# Tuning a minibinder against a Penicillium putative reverse transcriptase

The target is a putative reverse transcriptase from Penicillium, possibly just one domain of it.

Target sequence: MKSTTLNLARSQAATSNDLPENVGRHVKRVDAALPGKHTRQLYDRLSWKEASVLAQLRTGMARLNGYLYRINAADTDQCACGQARETVEHFLFRCRKWTTQRIALLQCSQTHRGNLSFFLGGKSPSDNQQWTPNLEAVRASIRFAITTGRLDAT

Starting minibinder, 81 residues: MKLTKEEAKFKFLDIQNEIMLSDQKKAMKLLEDLLEVLKRGGMYSAYYKTKKLVKKKVKEGESVSNIFVNHGKKILSFIEN

This is the structural model for those sequences.
Amino acid sequence: MKSTTLNLARSQAATSNDLPENVGRHVKRVDAALPGKHTRQLYDRLSWKEASVLAQLRTGMARLNGYLYRINAADTDQCACGQARETVEHFLFRCRKWTTQRIALLQCSQTHRGNLSFFLGGKSPSDNQQWTPNLEAVRASIRFAITTGRLDAT
Amino acid sequence: MKLTKEEAKFKFLDIQNEIMLSDQKKAMKLLEDLLEVLKRGGMYSAYYKTKKLVKKKVKEGESVSNIFVNHGKKILSFIEN
Repeated sequence: MKSTTLNLARSQAATSNDLPENVGRHVKRVDAALPGKHTRQLYDRLSWKEASVLAQLRTGMARLNGYLYRINAADTDQCACGQARETVEHFLFRCRKWTTQRIALLQCSQTHRGNLSFFLGGKSPSDNQQWTPNLEAVRASIRFAITTGRLDAT
Repeated sequence: MKLTKEEAKFKFLDIQNEIMLSDQKKAMKLLEDLLEVLKRGGMYSAYYKTKKLVKKKVKEGESVSNIFVNHGKKILSFIEN
């Protein structure tokens, strides 16, 4: 299980064309700079758990109902909060269950709040050619996910 | 119409999250809704403390969304009692 997650993280460094179509679409939406060497920076010095969390969020193959429903591991794609499908974007920015934990996440930036690419270390179309990932924001996203406990197995 | 304290806290958390993600114009509209929720829930201490903090920080130049992010834990403490 964990080696499969790390293999997916490494494949992000190679090319998005090597990924399944639906994963590739999510990954490309998060990070327009793929394929690229910047992904090595994202995973440097992360623990195994932290790397697993980041890979899940960047690929969308996350322990969230949006993905779990697609693979027949959940009965619904809806978030338990009642607001929407439980996507990575909903989890990070919209789910009312996590408003308290999200305060620290949003403190990383006054101008990028709600910007999925910024918080997951990806380039958006509006970023200039000299863009680099904001590692503080990436680590805040990992910490957010860990403090919610939502991505924990069982 | 009145809200229970629990319903008001629930709506408060919803509105606070939307404020934190909003530009200044939308955040100011949502602030009005948030303050009304506190009044309808009978949470007058939280209402006045929130209003006072926000007014002070706006005078100091902070946007409403930044106030709710940068001082969010203090604001949440107003509704926990």

The site on the target combines helical residues (Phe93, Arg94, Thr99, Thr100, Arg102, Ile103, Leu106 and Gln107) with loop residues, including Gln83, Arg96, Gln110 and Arg113. The binder faces it with helices 1 and 4.

All structures here, and all verdicts on whether binding rises, falls or holds, are computed rather than measured. Each candidate carries script-chosen mutations to the template, meaning the best binder so far.

## Along the two contact helices

Binder Val69 rests against the target's Leu106, Gln107 and Arg113, with a backbone hydrogen bond to Gln107. Does Val69Ala bind better than the template? No, predicted binding falls sharply. No reliable bound arrangement emerges, probably because alanine is too small to fill the space between those side chains.

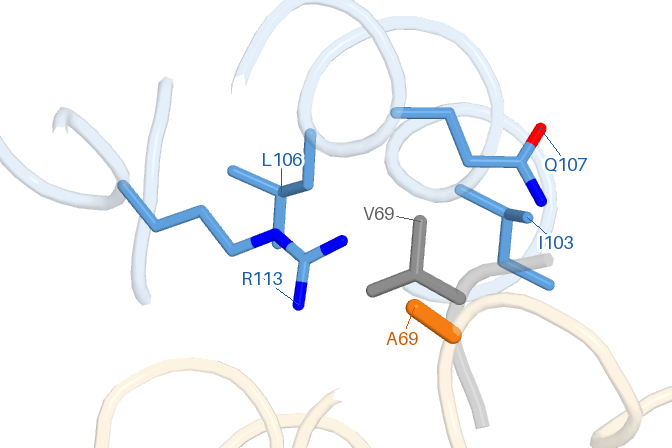
Val69Ala, with the old side chain in gray, the new one in orange, and target Ile103, Leu106, Gln107 and Arg113 in blue. The close-ups each come from a single predicted structure, whose polar contacts are dashed; only those that persist from model to model count as bonds in the text.

Binder Asp14 lies against target Arg96 and forms a salt bridge with it. Would Asp14Tyr hurt binding? Yes, it is predicted to hurt. The tyrosine leans on target Gln83 instead, apparently a poor trade for a pair of opposite charges.

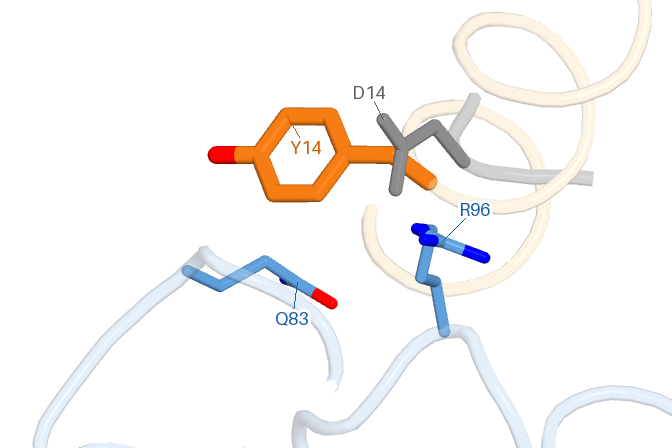
Asp14Tyr beside target Gln83 and Arg96.

Binder Gln16 only grazes the target's Thr99 and Ile103. Does Gln16Phe improve recognition? Yes, modelled recognition improves, and Phe16 joins the template. The ring settles against both residues, likely burying nonpolar surface that glutamine leaves exposed.

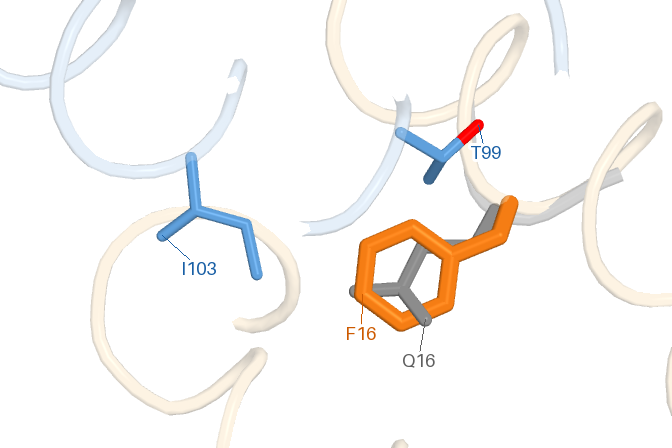
Gln16Phe beside target Thr99 and Ile103.

## The arginines around the site

In this template, Asp14 hydrogen-bonds to target Gln83 and pairs with target Arg96, while the binder's Glu18 forms a salt bridge with target Arg94. Does combining Asp14Asn and Glu18Phe improve binding? No, computed binding is far weaker. The binder has no convincing placement, plausibly because both negative charges are gone, though neither mutation can be blamed alone.

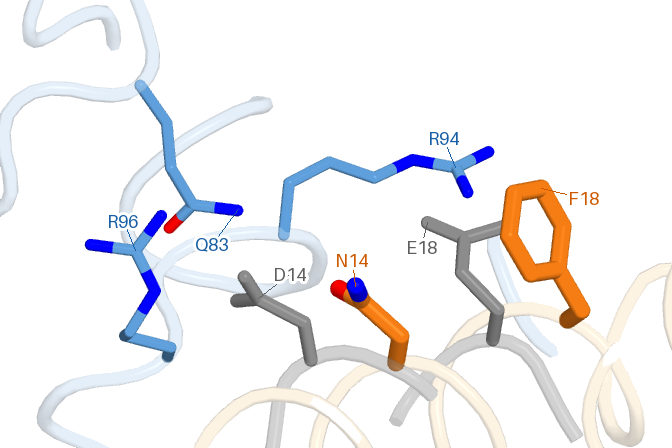
Asp14Asn and Glu18Phe laid onto the template's pose, with target Gln83, Arg94 and Arg96.

Binder Ser65 just brushes target Arg113. Would Ser65Glu weaken the binder's hold? Yes, the predicted damage is large, and no dependable complex appears. Glutamate near arginine sounds attractive, and the contacts do not explain why it fails here.

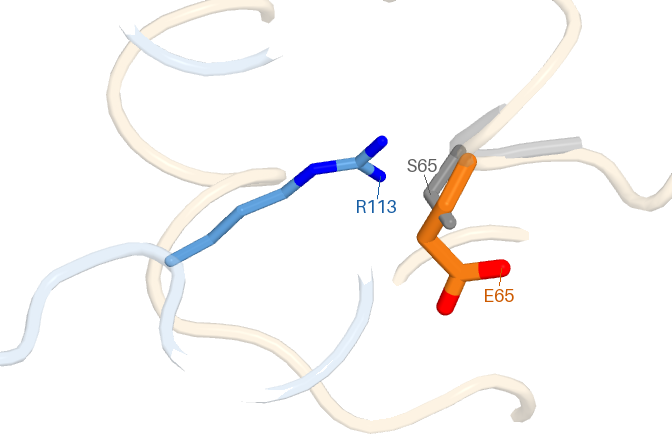
Ser65Glu laid onto the template's pose, with target Arg113.

Binder Phe10 rests on target Arg96, and binder Asn66 touches target Gln110 while hydrogen-bonding to target Arg113. Do Phe10Tyr and Asn66Phe together improve recognition? No, it is expected to worsen greatly. The binder shifts, its Tyr10 hardly reaches Arg96, and its Phe66 keeps only the Gln110 contact. Losing the Arg113 bond may contribute, but the two mutations' effects cannot be separated.

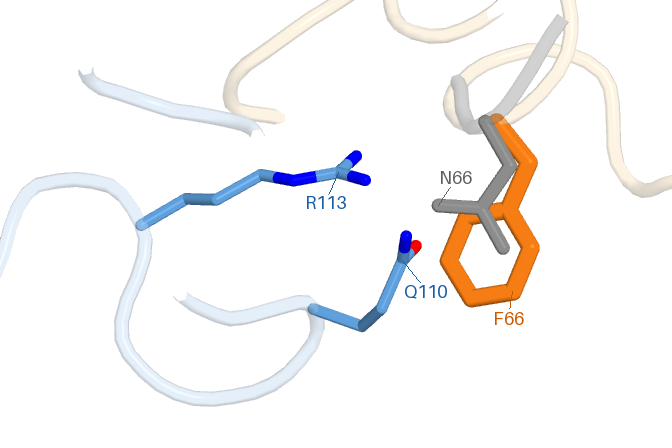
Asn66Phe beside target Gln110 and Arg113.

## The target helix from Thr99 to Gln107

Binder Met20 nestles against the target's Ile103 and Leu106, while binder Asn70 skims target Gln107. Does Met20Ile with Asn70Ile bind better than the template? No, predicted binding declines. Ile20 keeps Leu106 but loses Ile103, and Ile70 stays peripheral. Nearby contacts rearrange, with binder Phe16 also leaving Ile103. Branched isoleucine may fit less well than flexible methionine, although position 70 could share the blame.

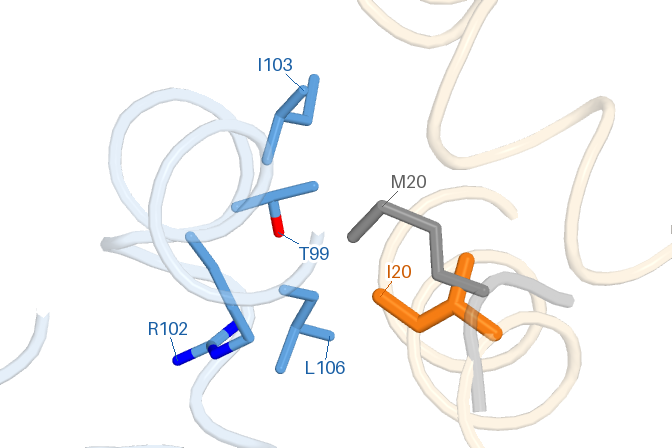
Met20Ile among target Thr99, Arg102, Ile103 and Leu106.

Binder Leu13 sits against target Thr99, and binder Gly72 scarcely meets target Ile103. Would Leu13Gly plus Gly72Phe hurt? Yes, they are predicted to hurt badly, leaving no trustworthy binding mode. Glycine removes a packing side chain and tends to loosen helices, while the new ring may crowd its surroundings. Either could be responsible.

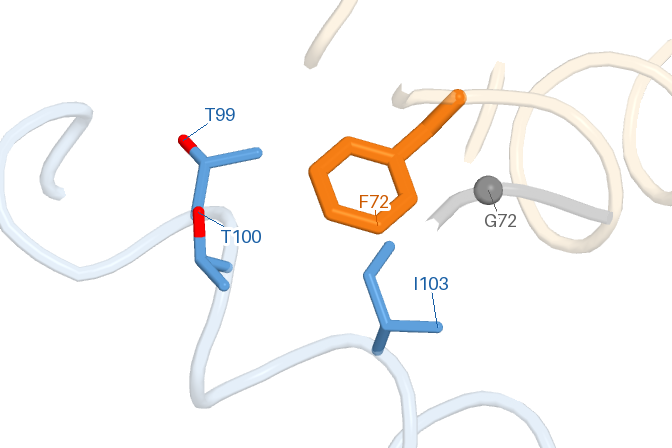
Gly72Phe near target Thr99, Thr100 and Ile103.

Binder Leu76 lies on target Thr100. Does Leu76Ala improve recognition? No, computed recognition is about the same, so the template keeps leucine. Alanine makes only glancing contact with Thr100, and binder Asn17 picks up contact with target Thr99. A large side chain seems dispensable at position 76.

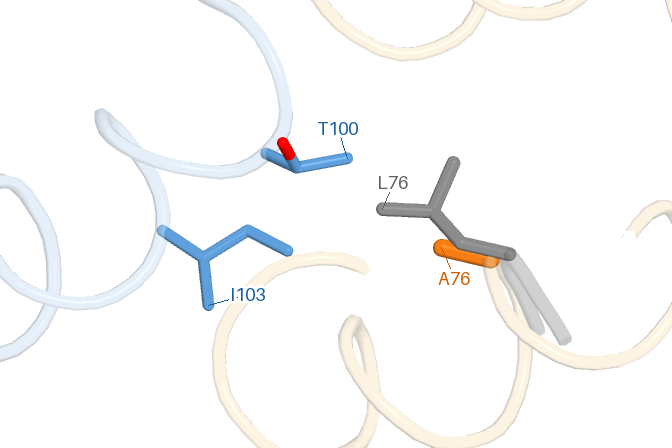
Leu76Ala near target Thr100 and Ile103.

Binder Leu76 thus still meets target Thr100, whereas binder Phe78 has no lasting contact with the target. Does Leu76Ile with Phe78Tyr bind better? Yes, predicted binding improves, and both mutations enter the template. Ile76 maintains the Thr100 contact and Tyr78 stays off the interface, so the contacts reveal neither the reason nor which mutation helps.

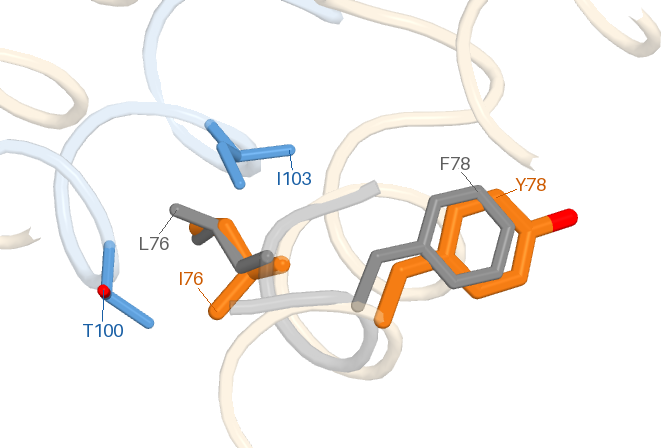
Leu76Ile and Phe78Tyr, with target Thr100 and Ile103.

## The loops at target Arg96 and Arg113

The ring of binder Phe10 lies against target Arg96. Would Phe10Glu hurt binding? No, it is actually expected to help, and Glu10 is carried forward. Glutamate still rests on Arg96, and its negative charge probably suits that neighbor, though no salt bridge appears.

Other contacts move too. Binder Asn17 trades a hydrogen bond to the target's Phe93 backbone for one to target Thr99, and binder Met20 reaches target Arg102. The binder's Leu13 loses its backbone bond to Thr99, and its Asp14 no longer packs closely against Arg96.

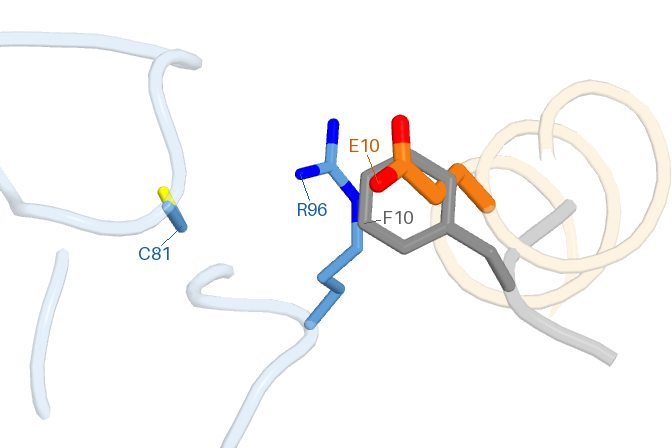
Phe10Glu near target Cys81 and Arg96.

With binder Glu10 now against target Arg96, does Glu10Leu improve recognition? No, modelled recognition worsens. Leucine finds no stable contact, and the neighboring changes reverse. Since glutamate outperforms both leucine and phenylalanine, charge appears more useful here than nonpolar bulk.

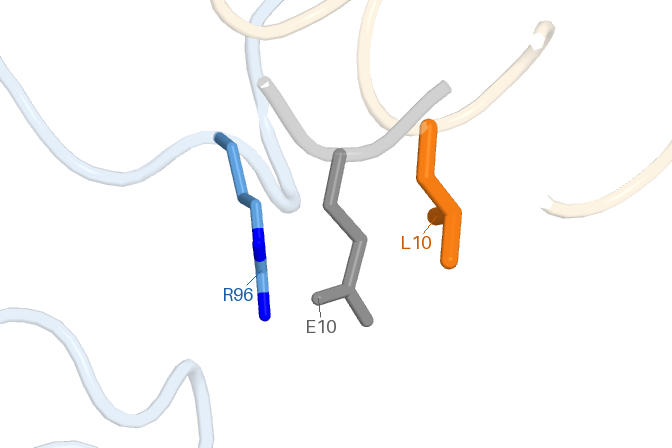
Glu10Leu beside target Arg96.

Binder Asn66 still touches target Gln110 and hydrogen-bonds to target Arg113. Does Asn66His bind better than the template? No, computed binding declines. Histidine stays against Gln110 and adds a hydrogen bond to it, but drops the one to Arg113. Phenylalanine at this position also loses that bond, suggesting that Arg113 is the more valuable partner.

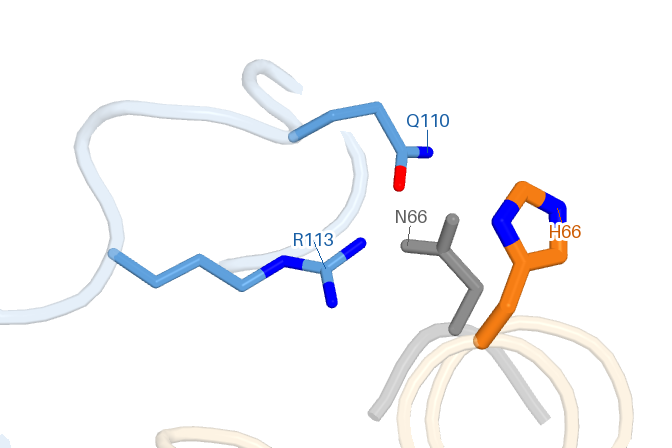
Asn66His beside target Gln110 and Arg113.

## The patch around target Phe93

Binder Leu21 is tucked among the target's Phe93, Arg94, Leu106 and Arg113. Would Leu21His hurt? Yes, the predicted loss is large. Histidine keeps those neighbors and even hydrogen-bonds to the Phe93 backbone, while binder Asn17 swaps its bond with target Thr99 for that same backbone and binder Met20 leaves target Arg102. Burying a polar ring probably costs more than the new bond repays.

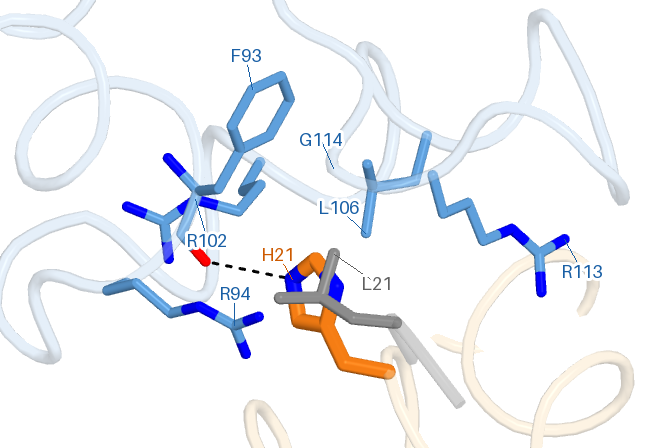
Leu21His among target Phe93, Arg94, Arg102, Leu106, Arg113 and Gly114.

Binder Asn17 rests on target Thr99 and hydrogen-bonds to it and to target Arg102. Does Asn17Gln improve recognition? No, predicted recognition is far worse. Glutamine keeps the Arg102 bond but abandons Thr99, reaching the target's Phe93 backbone and Arg94 instead, and binder Met20 loses Arg102. The amide group is unchanged, so the extra length is the likely problem.

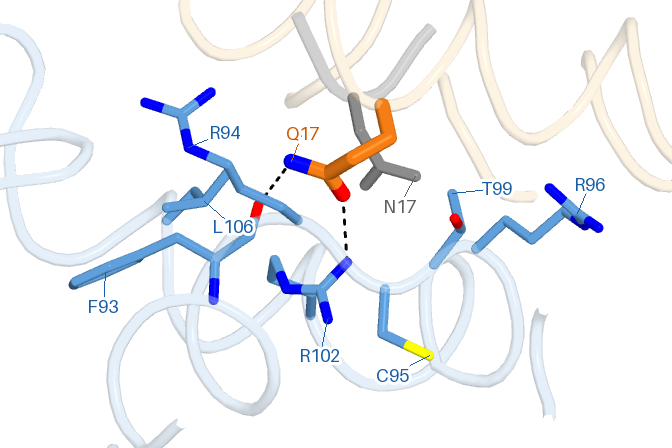
Asn17Gln among target Phe93, Arg94, Arg96, Thr99 and Arg102.

Binder Leu21 and Val69 both press on the target's Leu106 and Arg113, with the leucine also meeting target Phe93 and Arg94, and the valine target Gln107. Does Leu21Asn with Val69Pro improve binding? No, modelled binding drops steeply. Asn21 gives up leucine's packing, lying against target Gly114 and bonding to the Phe93 and Gly114 backbones. Pro69 touches Arg113 and makes a backbone bond to Gln107, but loses Leu106. Uncovering Leu106 may matter, as may proline's strain on a helix, but neither mutation is isolated.

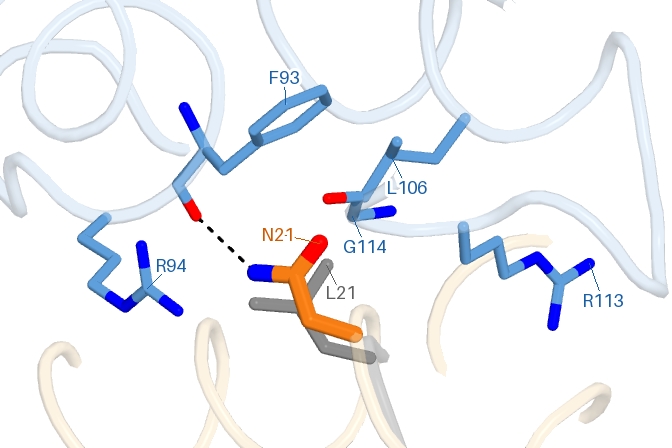
Leu21Asn among target Phe93, Arg94, Leu106, Arg113 and Gly114.

## The whole interface

The best design carries Phe10Glu, Gln16Phe, Leu76Ile and Phe78Tyr. It is predicted to bind far better than the starting binder, and its interface is modelled with confidence.

Final sequence: MKLTKEEAKEKFLDIFNEIMLSDQKKAMKLLEDLLEVLKRGGMYSAYYKTKKLVKKKVKEGESVSNIFVNHGKKIISYIEN

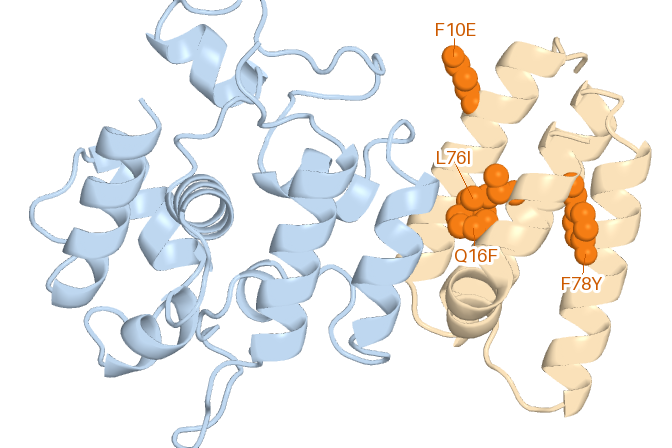
The final complex, with the target in pale blue, the binder in pale orange, and side chains that differ from the start as orange spheres.

The predictions favor a nonpolar center on the binder: Leu21 and Val69 around target Leu106, Met20 alongside, Phe16 over target Thr99 and Ile103, and Leu13 on Thr99. Around it, they favor acidic side chains at binder positions 10, 14 and 18, facing target Arg96 and Arg94. Asparagine is the preferred hydrogen-bonding residue at binder position 17, for target Thr99 and Arg102, and at position 66, for target Arg113. Binder position 76 is tolerant, and isoleucine there is favored in combination with Tyr78.

The same predictions argue against shrinking the binder's Val69, making position 21 polar, lengthening Asn17, giving up the salt bridges or placing glutamate at position 65. An added hydrogen bond is no guarantee of a predicted gain, since several candidates acquire one and still fare worse.